# Substitutions in a minibinder against a Pontibacter jacalin-like lectin domain protein

Our target is a jacalin-like lectin domain-containing protein from Pontibacter, and the sequence we use may be just one domain of it. The site combines a short helical stretch with neighbouring strands and loops, and mixes hydrophobic side chains with charged ones.

Here is the target: MELLHWKQENLTSRKYTVSDENGVVGALAFKGWASNDADFSSERINLYFQRKGWLQHDVTICFKDEVIGMSKTSGFGKTTTTLVTGEQFTFGGKASDSSRDLFDEAGSSLMHFEQGSFSNSIGRISIARDIPELTKLLLVATGLYFKHLSQ

And here is our starting design, a minibinder of 64 residues: MRKKTDEPSPANRVVLERLIERLEEATRRAARAGGGDAKRAMRNVRNAALLFNLYVDFIEDELV

At the outset, the binder's first helix lies against target residues V84, T85, E87 and P132. Its second helix reaches from the target's F63 and E66 to R44 and the helix carrying E133, L134, T135 and L137.

Nothing here is measured: every structure and every effect on binding comes from a computational prediction. In each round, a script makes one or more substitutions in the best design so far, which we call the incumbent, and we compare the two.

Round 1. After V14→R, in the first helix, the binder is predicted to bind tighter. Neither the valine nor the arginine keeps a steady contact with the target, so the contacts don't explain the gain. Arginine generally suits an exposed helix better than valine does, which may contribute. We carry R14 forward.

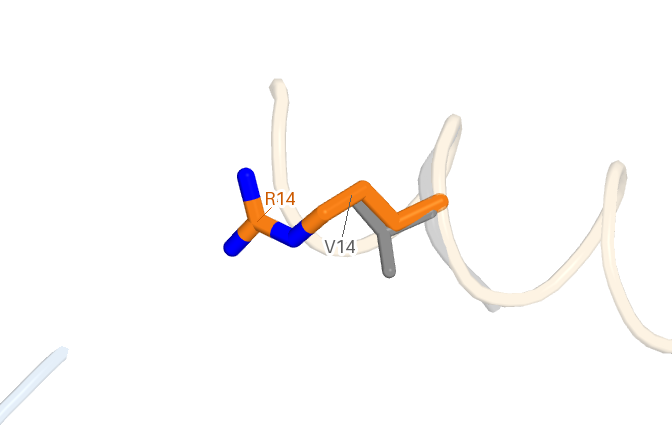
V14→R, with the old side chain in gray and the new one in orange; target residues, blue in close-ups, are too distant to be drawn here. Only one of the repeated predictions is pictured each time, with dashes for its possible hydrogen bonds; the text follows the consensus of the predictions, so the two can differ.

Round 2. Introduced into the binder's second helix, F58→W gives a predicted affinity that is severely compromised. The phenylalanine nestles among target residues R44, I45, E133, L134 and L137, whereas the tryptophan variant cannot be placed on the target with confidence. Both side chains are aromatic, so we might infer that this pocket is particular about size and shape. F58 stays.

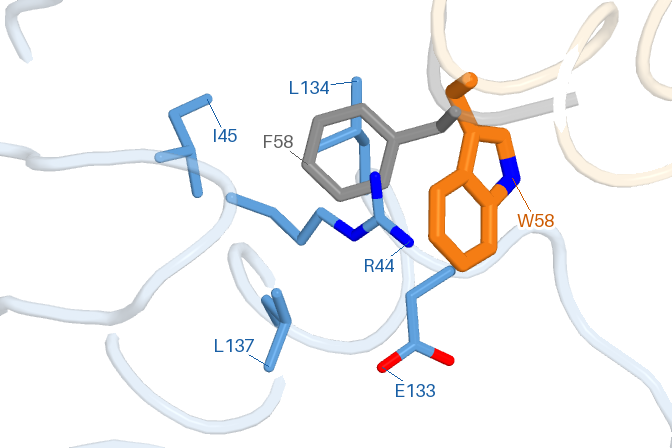
F58→W, shown with target residues R44, I45, E133, L134 and L137.

Round 3. We evaluate M1→F, at the binder's N-terminus. This binder is expected to bind about as strongly as the incumbent. Methionine grazes the target's D20 and N22, and phenylalanine grazes E21 and N22. Other contacts come and go, but this position seems too peripheral for the swap to matter, and we keep M1.

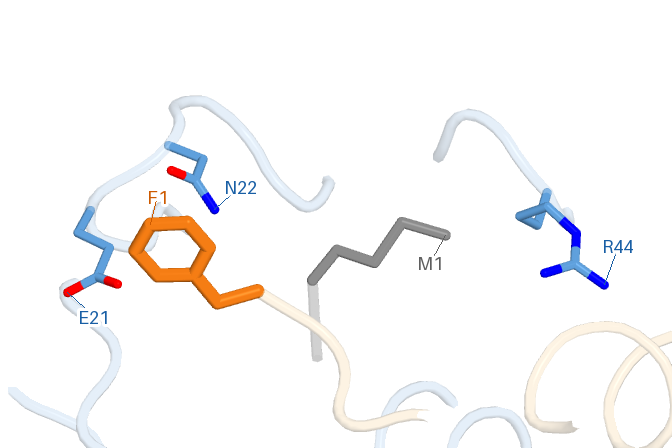
M1→F, shown with target residues E21, N22 and R44.

Round 4. As a result of S9→Y, predicted affinity decreases. The serine sits in the loop before the binder's first helix, just brushing target D130. With tyrosine there, the binder's placement becomes uncertain. Perhaps a bulky ring is hard to fit beside this target loop, though such a faint original contact tells us little. The incumbent stands.

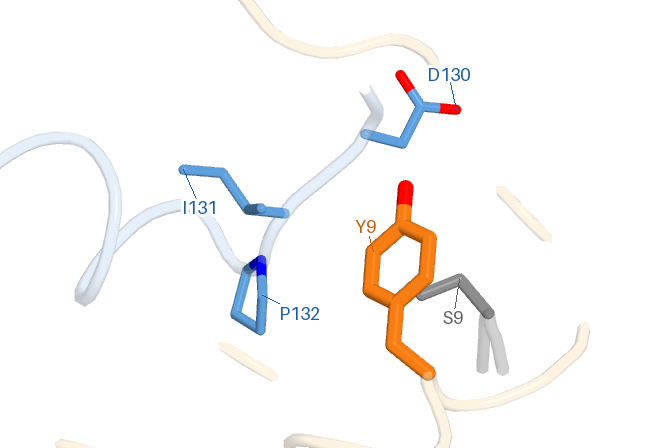
S9→Y, beside the target's D130, I131 and P132.

Round 5. If R46→K is introduced in the second helix, the computed verdict for binding is essentially no change. Arginine forms a salt bridge with target E66, which the shorter lysine scarcely reaches, and binder R18 also stops resting against target E87. That salt bridge apparently adds little, as is common for ion pairs exposed to water. We retain R46.

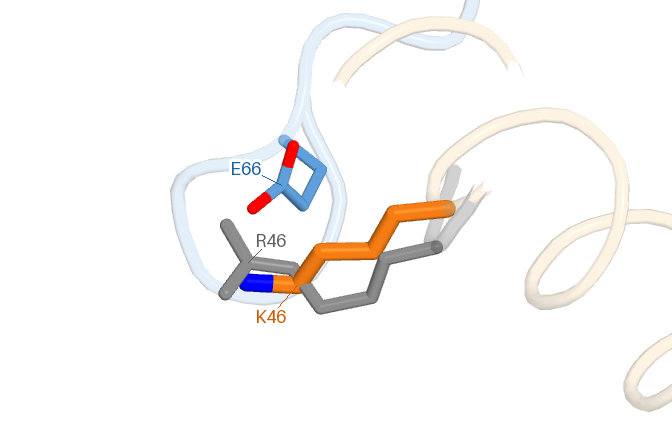
R46→K, beside the target's E66.

Round 6. After Y55→W and D61→S together, the binder is predicted to bind far more loosely. In the incumbent's second helix, Y55 lies against target T85, P132 and L134 and hydrogen-bonds to T135, while binder D61 forms a salt bridge with target R44. The variant has no reliable bound arrangement. It gives up both the tyrosine hydroxyl and a negative charge, and we cannot divide the blame. Neither substitution is kept.

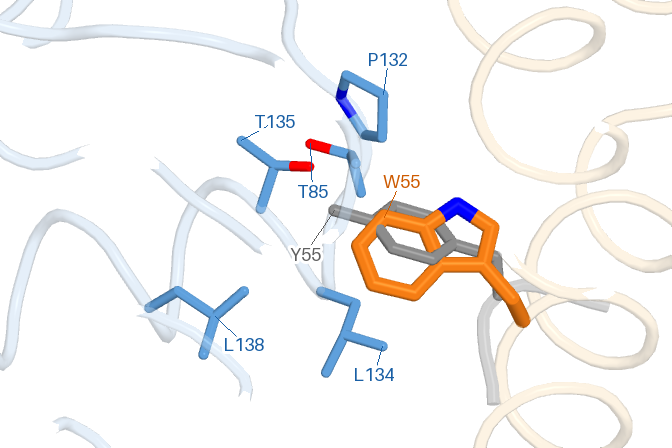
Y55→W, among target residues T85, P132, L134, T135 and L138.

Round 7. Introduced as a pair, Y55→W and F58→D give a modelled affinity that is badly compromised. The two original rings both touch target L134, and without them the prediction cannot settle on a complex. Aspartate plausibly suits the hydrophobic surroundings of binder position 58 poorly, but the tryptophan may contribute too. We stay with the incumbent.

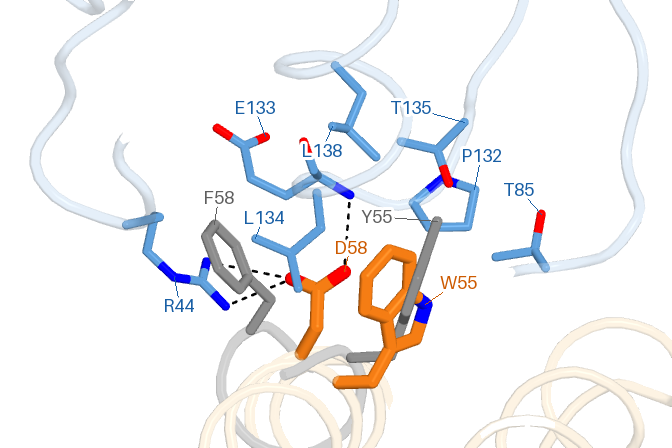
F58→D and Y55→W, with target residues R44, T85, P132, E133, L134, T135 and L138.

Round 8. Now we evaluate N12→D, in the first helix. This binder is predicted to bind about as strongly as the incumbent. Either side chain only skims target P132. The binder does shift: its A11, V15 and R18 lose packing contacts, while its L19 and L51 gain them with target V84 and I68, respectively. These changes may roughly cancel, and N12 remains.

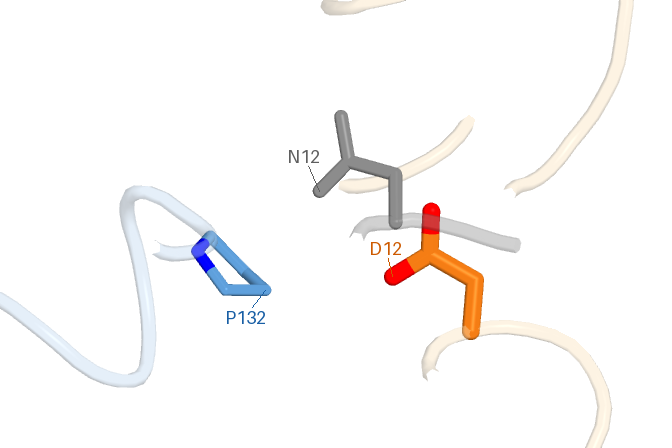
N12→D, next to the target's P132.

Round 9. As a result of Y55→E, computed affinity decreases sharply. Tyrosine offers a ring to target T85, P132 and L134 and a hydrogen bond to T135, and the glutamate variant finds no convincing position on the target. Glutamate can accept hydrogen bonds, but it probably cannot replace that broad surface, and its charge is costly to bury. We keep Y55.

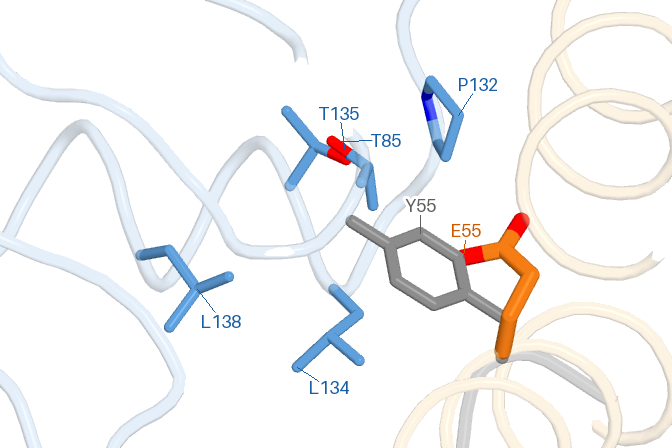
Y55→E, with the variant laid onto the earlier design's pose, among target residues T85, P132, L134, T135 and L138.

Round 10. If L50→D is introduced in the second helix, the predicted verdict is no real change in binding. Leucine leans on target F63 and E66, whereas aspartate forms a salt bridge with target K64. The binder shifts, pairing its R22 with target E66 and losing first-helix packing against target P132 and E87. So leucine appears dispensable here, but the trade brings no advantage and is not adopted.

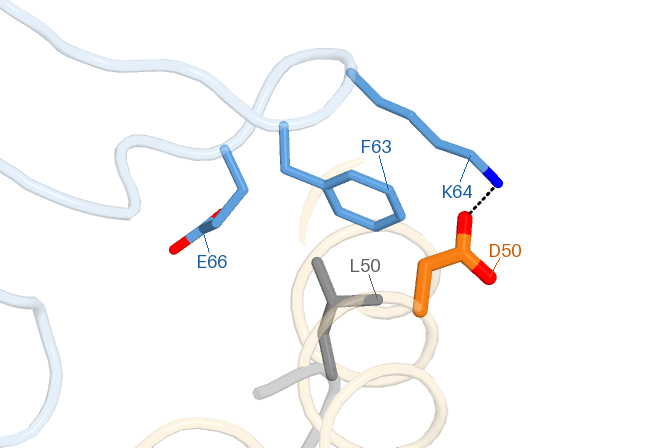
L50→D, with target residues F63, K64 and E66.

Round 11. After L50→T, the binder is expected to bind much tighter. Threonine keeps the contacts with target F63 and E66 and adds a hydrogen bond to E66. Nearby, binder R46 settles against target E66 and binder L51 against target I68, although binder D57 loses its bonds to target R44. A small, uncharged side chain with both a methyl and a hydroxyl may suit this partly aromatic, partly acidic patch better than leucine or aspartate does. T50 joins the incumbent.

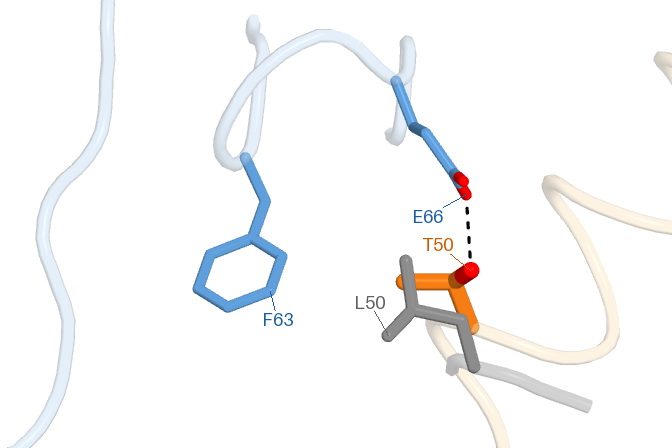
L50→T, with target residues F63 and E66.

Round 12. Introduced into the second helix, N47→R gives a predicted affinity that is compromised. Asparagine lightly touches target E66, V67 and V84, while arginine lies along E66 and forms a salt bridge with it. Meanwhile, the binder's A11, V15 and R18 lose packing against target I131, P132 and E87. Similar losses are tolerated in earlier rounds, so the contacts don't fully explain this result, but notice that a new salt bridge guarantees nothing. N47 stays.

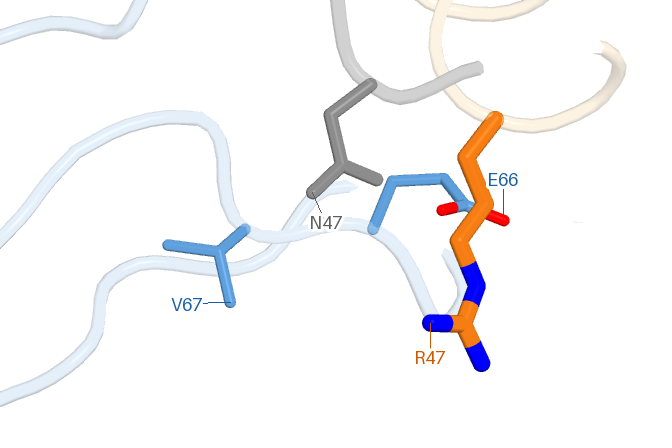
N47→R, beside the target's E66 and V67.

Round 13. We evaluate R22→A, in the first helix. This binder is modelled as binding more strongly than the incumbent. Arginine touches target T85 and hydrogen-bonds to the backbone of V84. Alanine keeps only the T85 contact, and binder N47 now rests against target V67. Possibly a compact, helix-favoring residue lets the surfaces fit together more easily, outweighing the lost bond. We carry A22 forward.

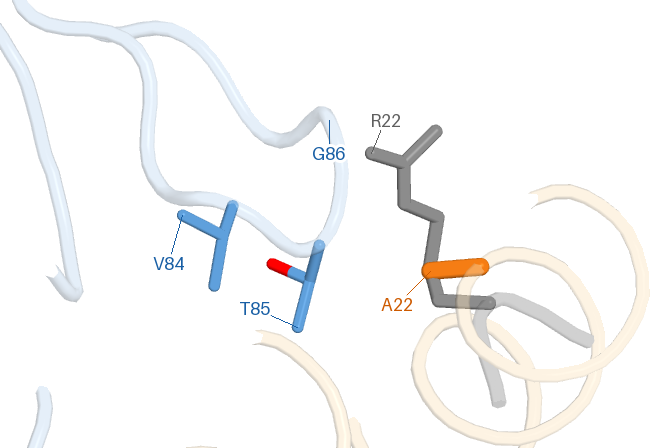
R22→A, beside the target's V84, T85 and G86.

Round 14. As a result of F58→Y, predicted affinity decreases steeply. We add only a hydroxyl to the ring that sits among target R44, I45, E133, L134 and L137, yet the binder can no longer be positioned reliably. The likely reading is that the pocket has neither spare room nor a good partner for that polar group. F58 is retained.

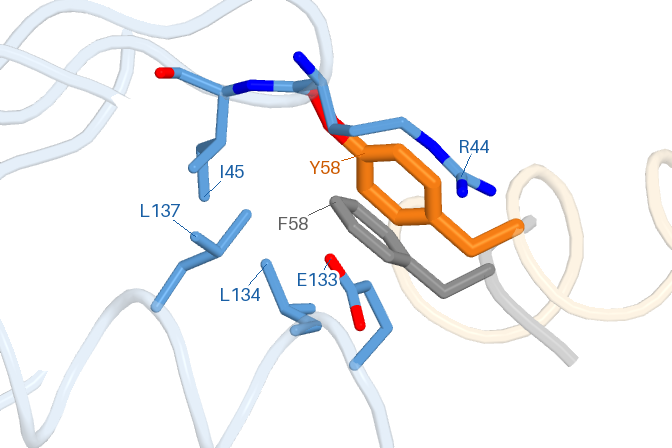
F58→Y, among target residues R44, I45, E133, L134 and L137.

Round 15. If L54→R is introduced in the second helix, the computed verdict for binding is severe impairment. Leucine sits against target I45 and F63, both hydrophobic, and with arginine no trustworthy complex emerges. A long, charged side chain is presumably a poor match for this nonpolar spot. The incumbent is unchanged.

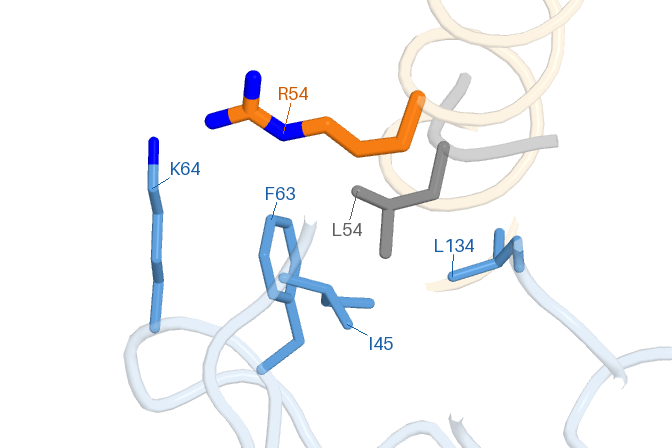
L54→R, with target residues I45, F63, K64 and L134.

Round 16. After L54→F, the binder is predicted to bind far more loosely. Phenylalanine is hydrophobic, like the leucine that meets target I45 and F63, but the bound arrangement again becomes uncertain. Taken with the arginine result, this suggests that the space fits leucine closely and resists larger side chains, whether charged or not. We keep L54.

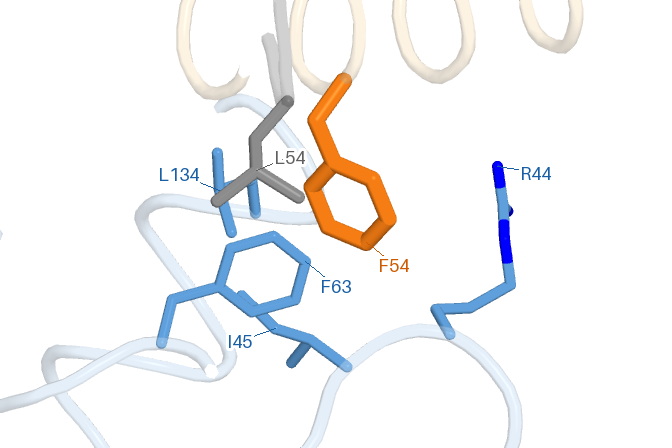
L54→F, with target residues R44, I45, F63 and L134.

Round 17. Introduced into the binder, F58→R gives an expected affinity that is greatly compromised. The ring's contacts with target R44, I45, E133, L134 and L137 give way to a complex too uncertain to interpret. Arginine could in principle pair with target E133, but it would probably also bring its charge near R44 and the hydrophobic side chains. The incumbent stands.

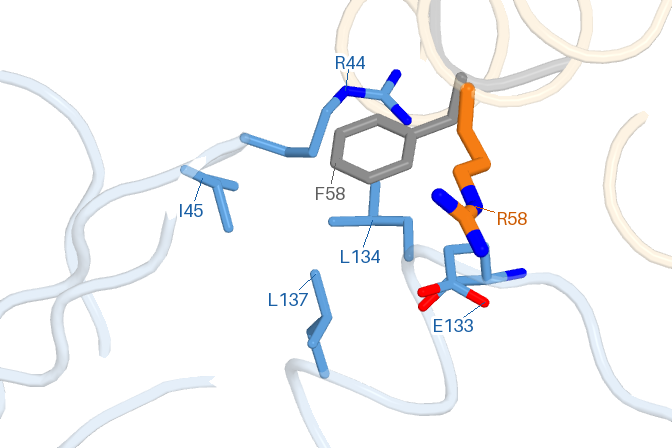
F58→R, with the variant laid onto the earlier design's pose, among target residues R44, I45, E133, L134 and L137.

Round 18. We evaluate L19→S in the first helix together with F52→L in the second. This binder is predicted to bind more strongly than the incumbent. Binder L19 rests on target T85, which serine only brushes, and position 52 has no lasting target contact before or after. Binder R18 gains a hydrogen bond to the backbone of target G86. Smaller side chains may let the helices settle differently, but we cannot credit either substitution alone. Both are carried forward.

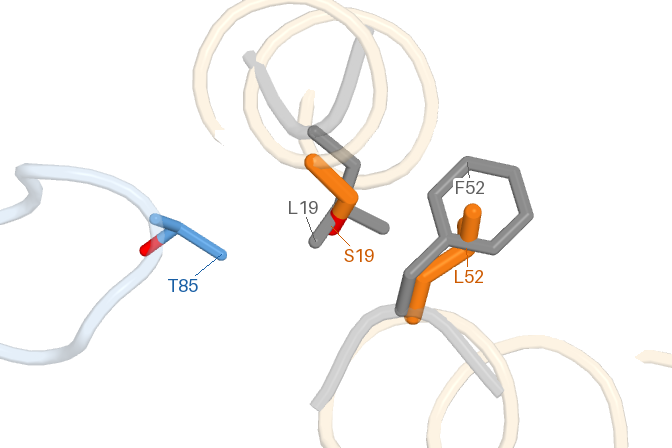
L19→S and F52→L, with the target's T85.

Round 19. As a result of R46→N and F58→D, modelled affinity decreases greatly. Asparagine hardly reaches target E66, where arginine lies in contact. Aspartate forms a salt bridge with target R44, touches L134 and hydrogen-bonds to its backbone, but lacks the ring's contacts with I45, E133 and L137. Binder Y55 also loses its contact with target P132. The other results at position 58 make the missing ring our main suspect, though this pair does not isolate it. Neither substitution is kept.

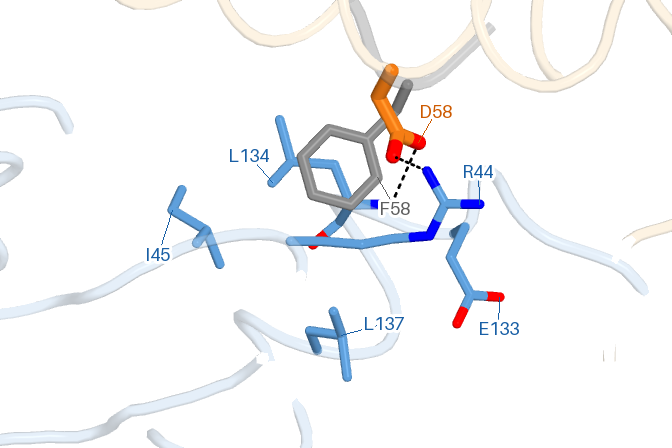
F58→D, among target residues R44, I45, E133, L134 and L137.

The best design overall is therefore the incumbent from round 18, carrying V14→R, L19→S, R22→A, L50→T and F52→L. It is predicted to bind far better than the starting design, and its interface is modelled with confidence.

Here is its sequence: MRKKTDEPSPANRRVLERSIEALEEATRRAARAGGGDAKRAMRNVRNAATLLNLYVDFIEDELV

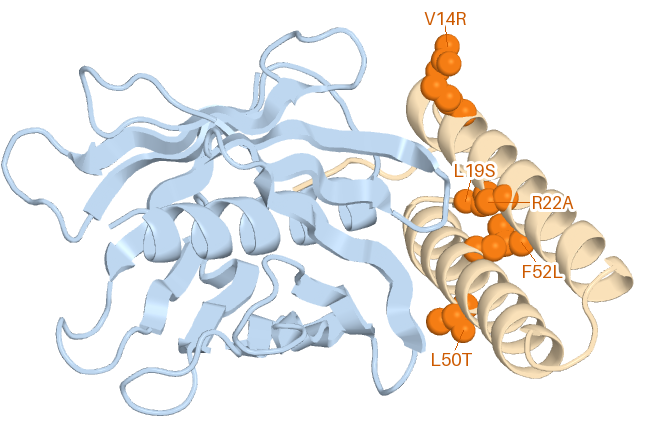
The whole final complex, with the target in pale blue, the binder in pale orange and the side chains that differ from the start as orange spheres.

So what does this target want from a binder? The predictions favor a closely fitted hydrophobic core on the binder's second helix. That means leucine at 54 against target I45 and F63, tyrosine at 55 against target P132 and L134 with a hydrogen bond to T135, and phenylalanine at 58 among target R44, I45, E133, L134 and L137. Beside that core, they favor a small, uncharged threonine at binder position 50, facing target E66. Binder L51 adds packing against target I68, V84 and T85, and binder D61 pairs with target R44, though neither is tested on its own.

On the first helix, the predictions favor alanine at 22, next to target T85, and arginine at 14, away from direct contact. Serine at 19 is supported only in combination with leucine at 52.

As for what to avoid, the predictions argue against larger or charged side chains at binder positions 54 and 58, even one extra hydroxyl at 58, and against glutamate at 55, tyrosine at 9 and arginine at 47. Extra salt bridges around the edge bring no dependable gain in predicted affinity, and the favored designs are those that preserve the fit of L54, Y55 and F58.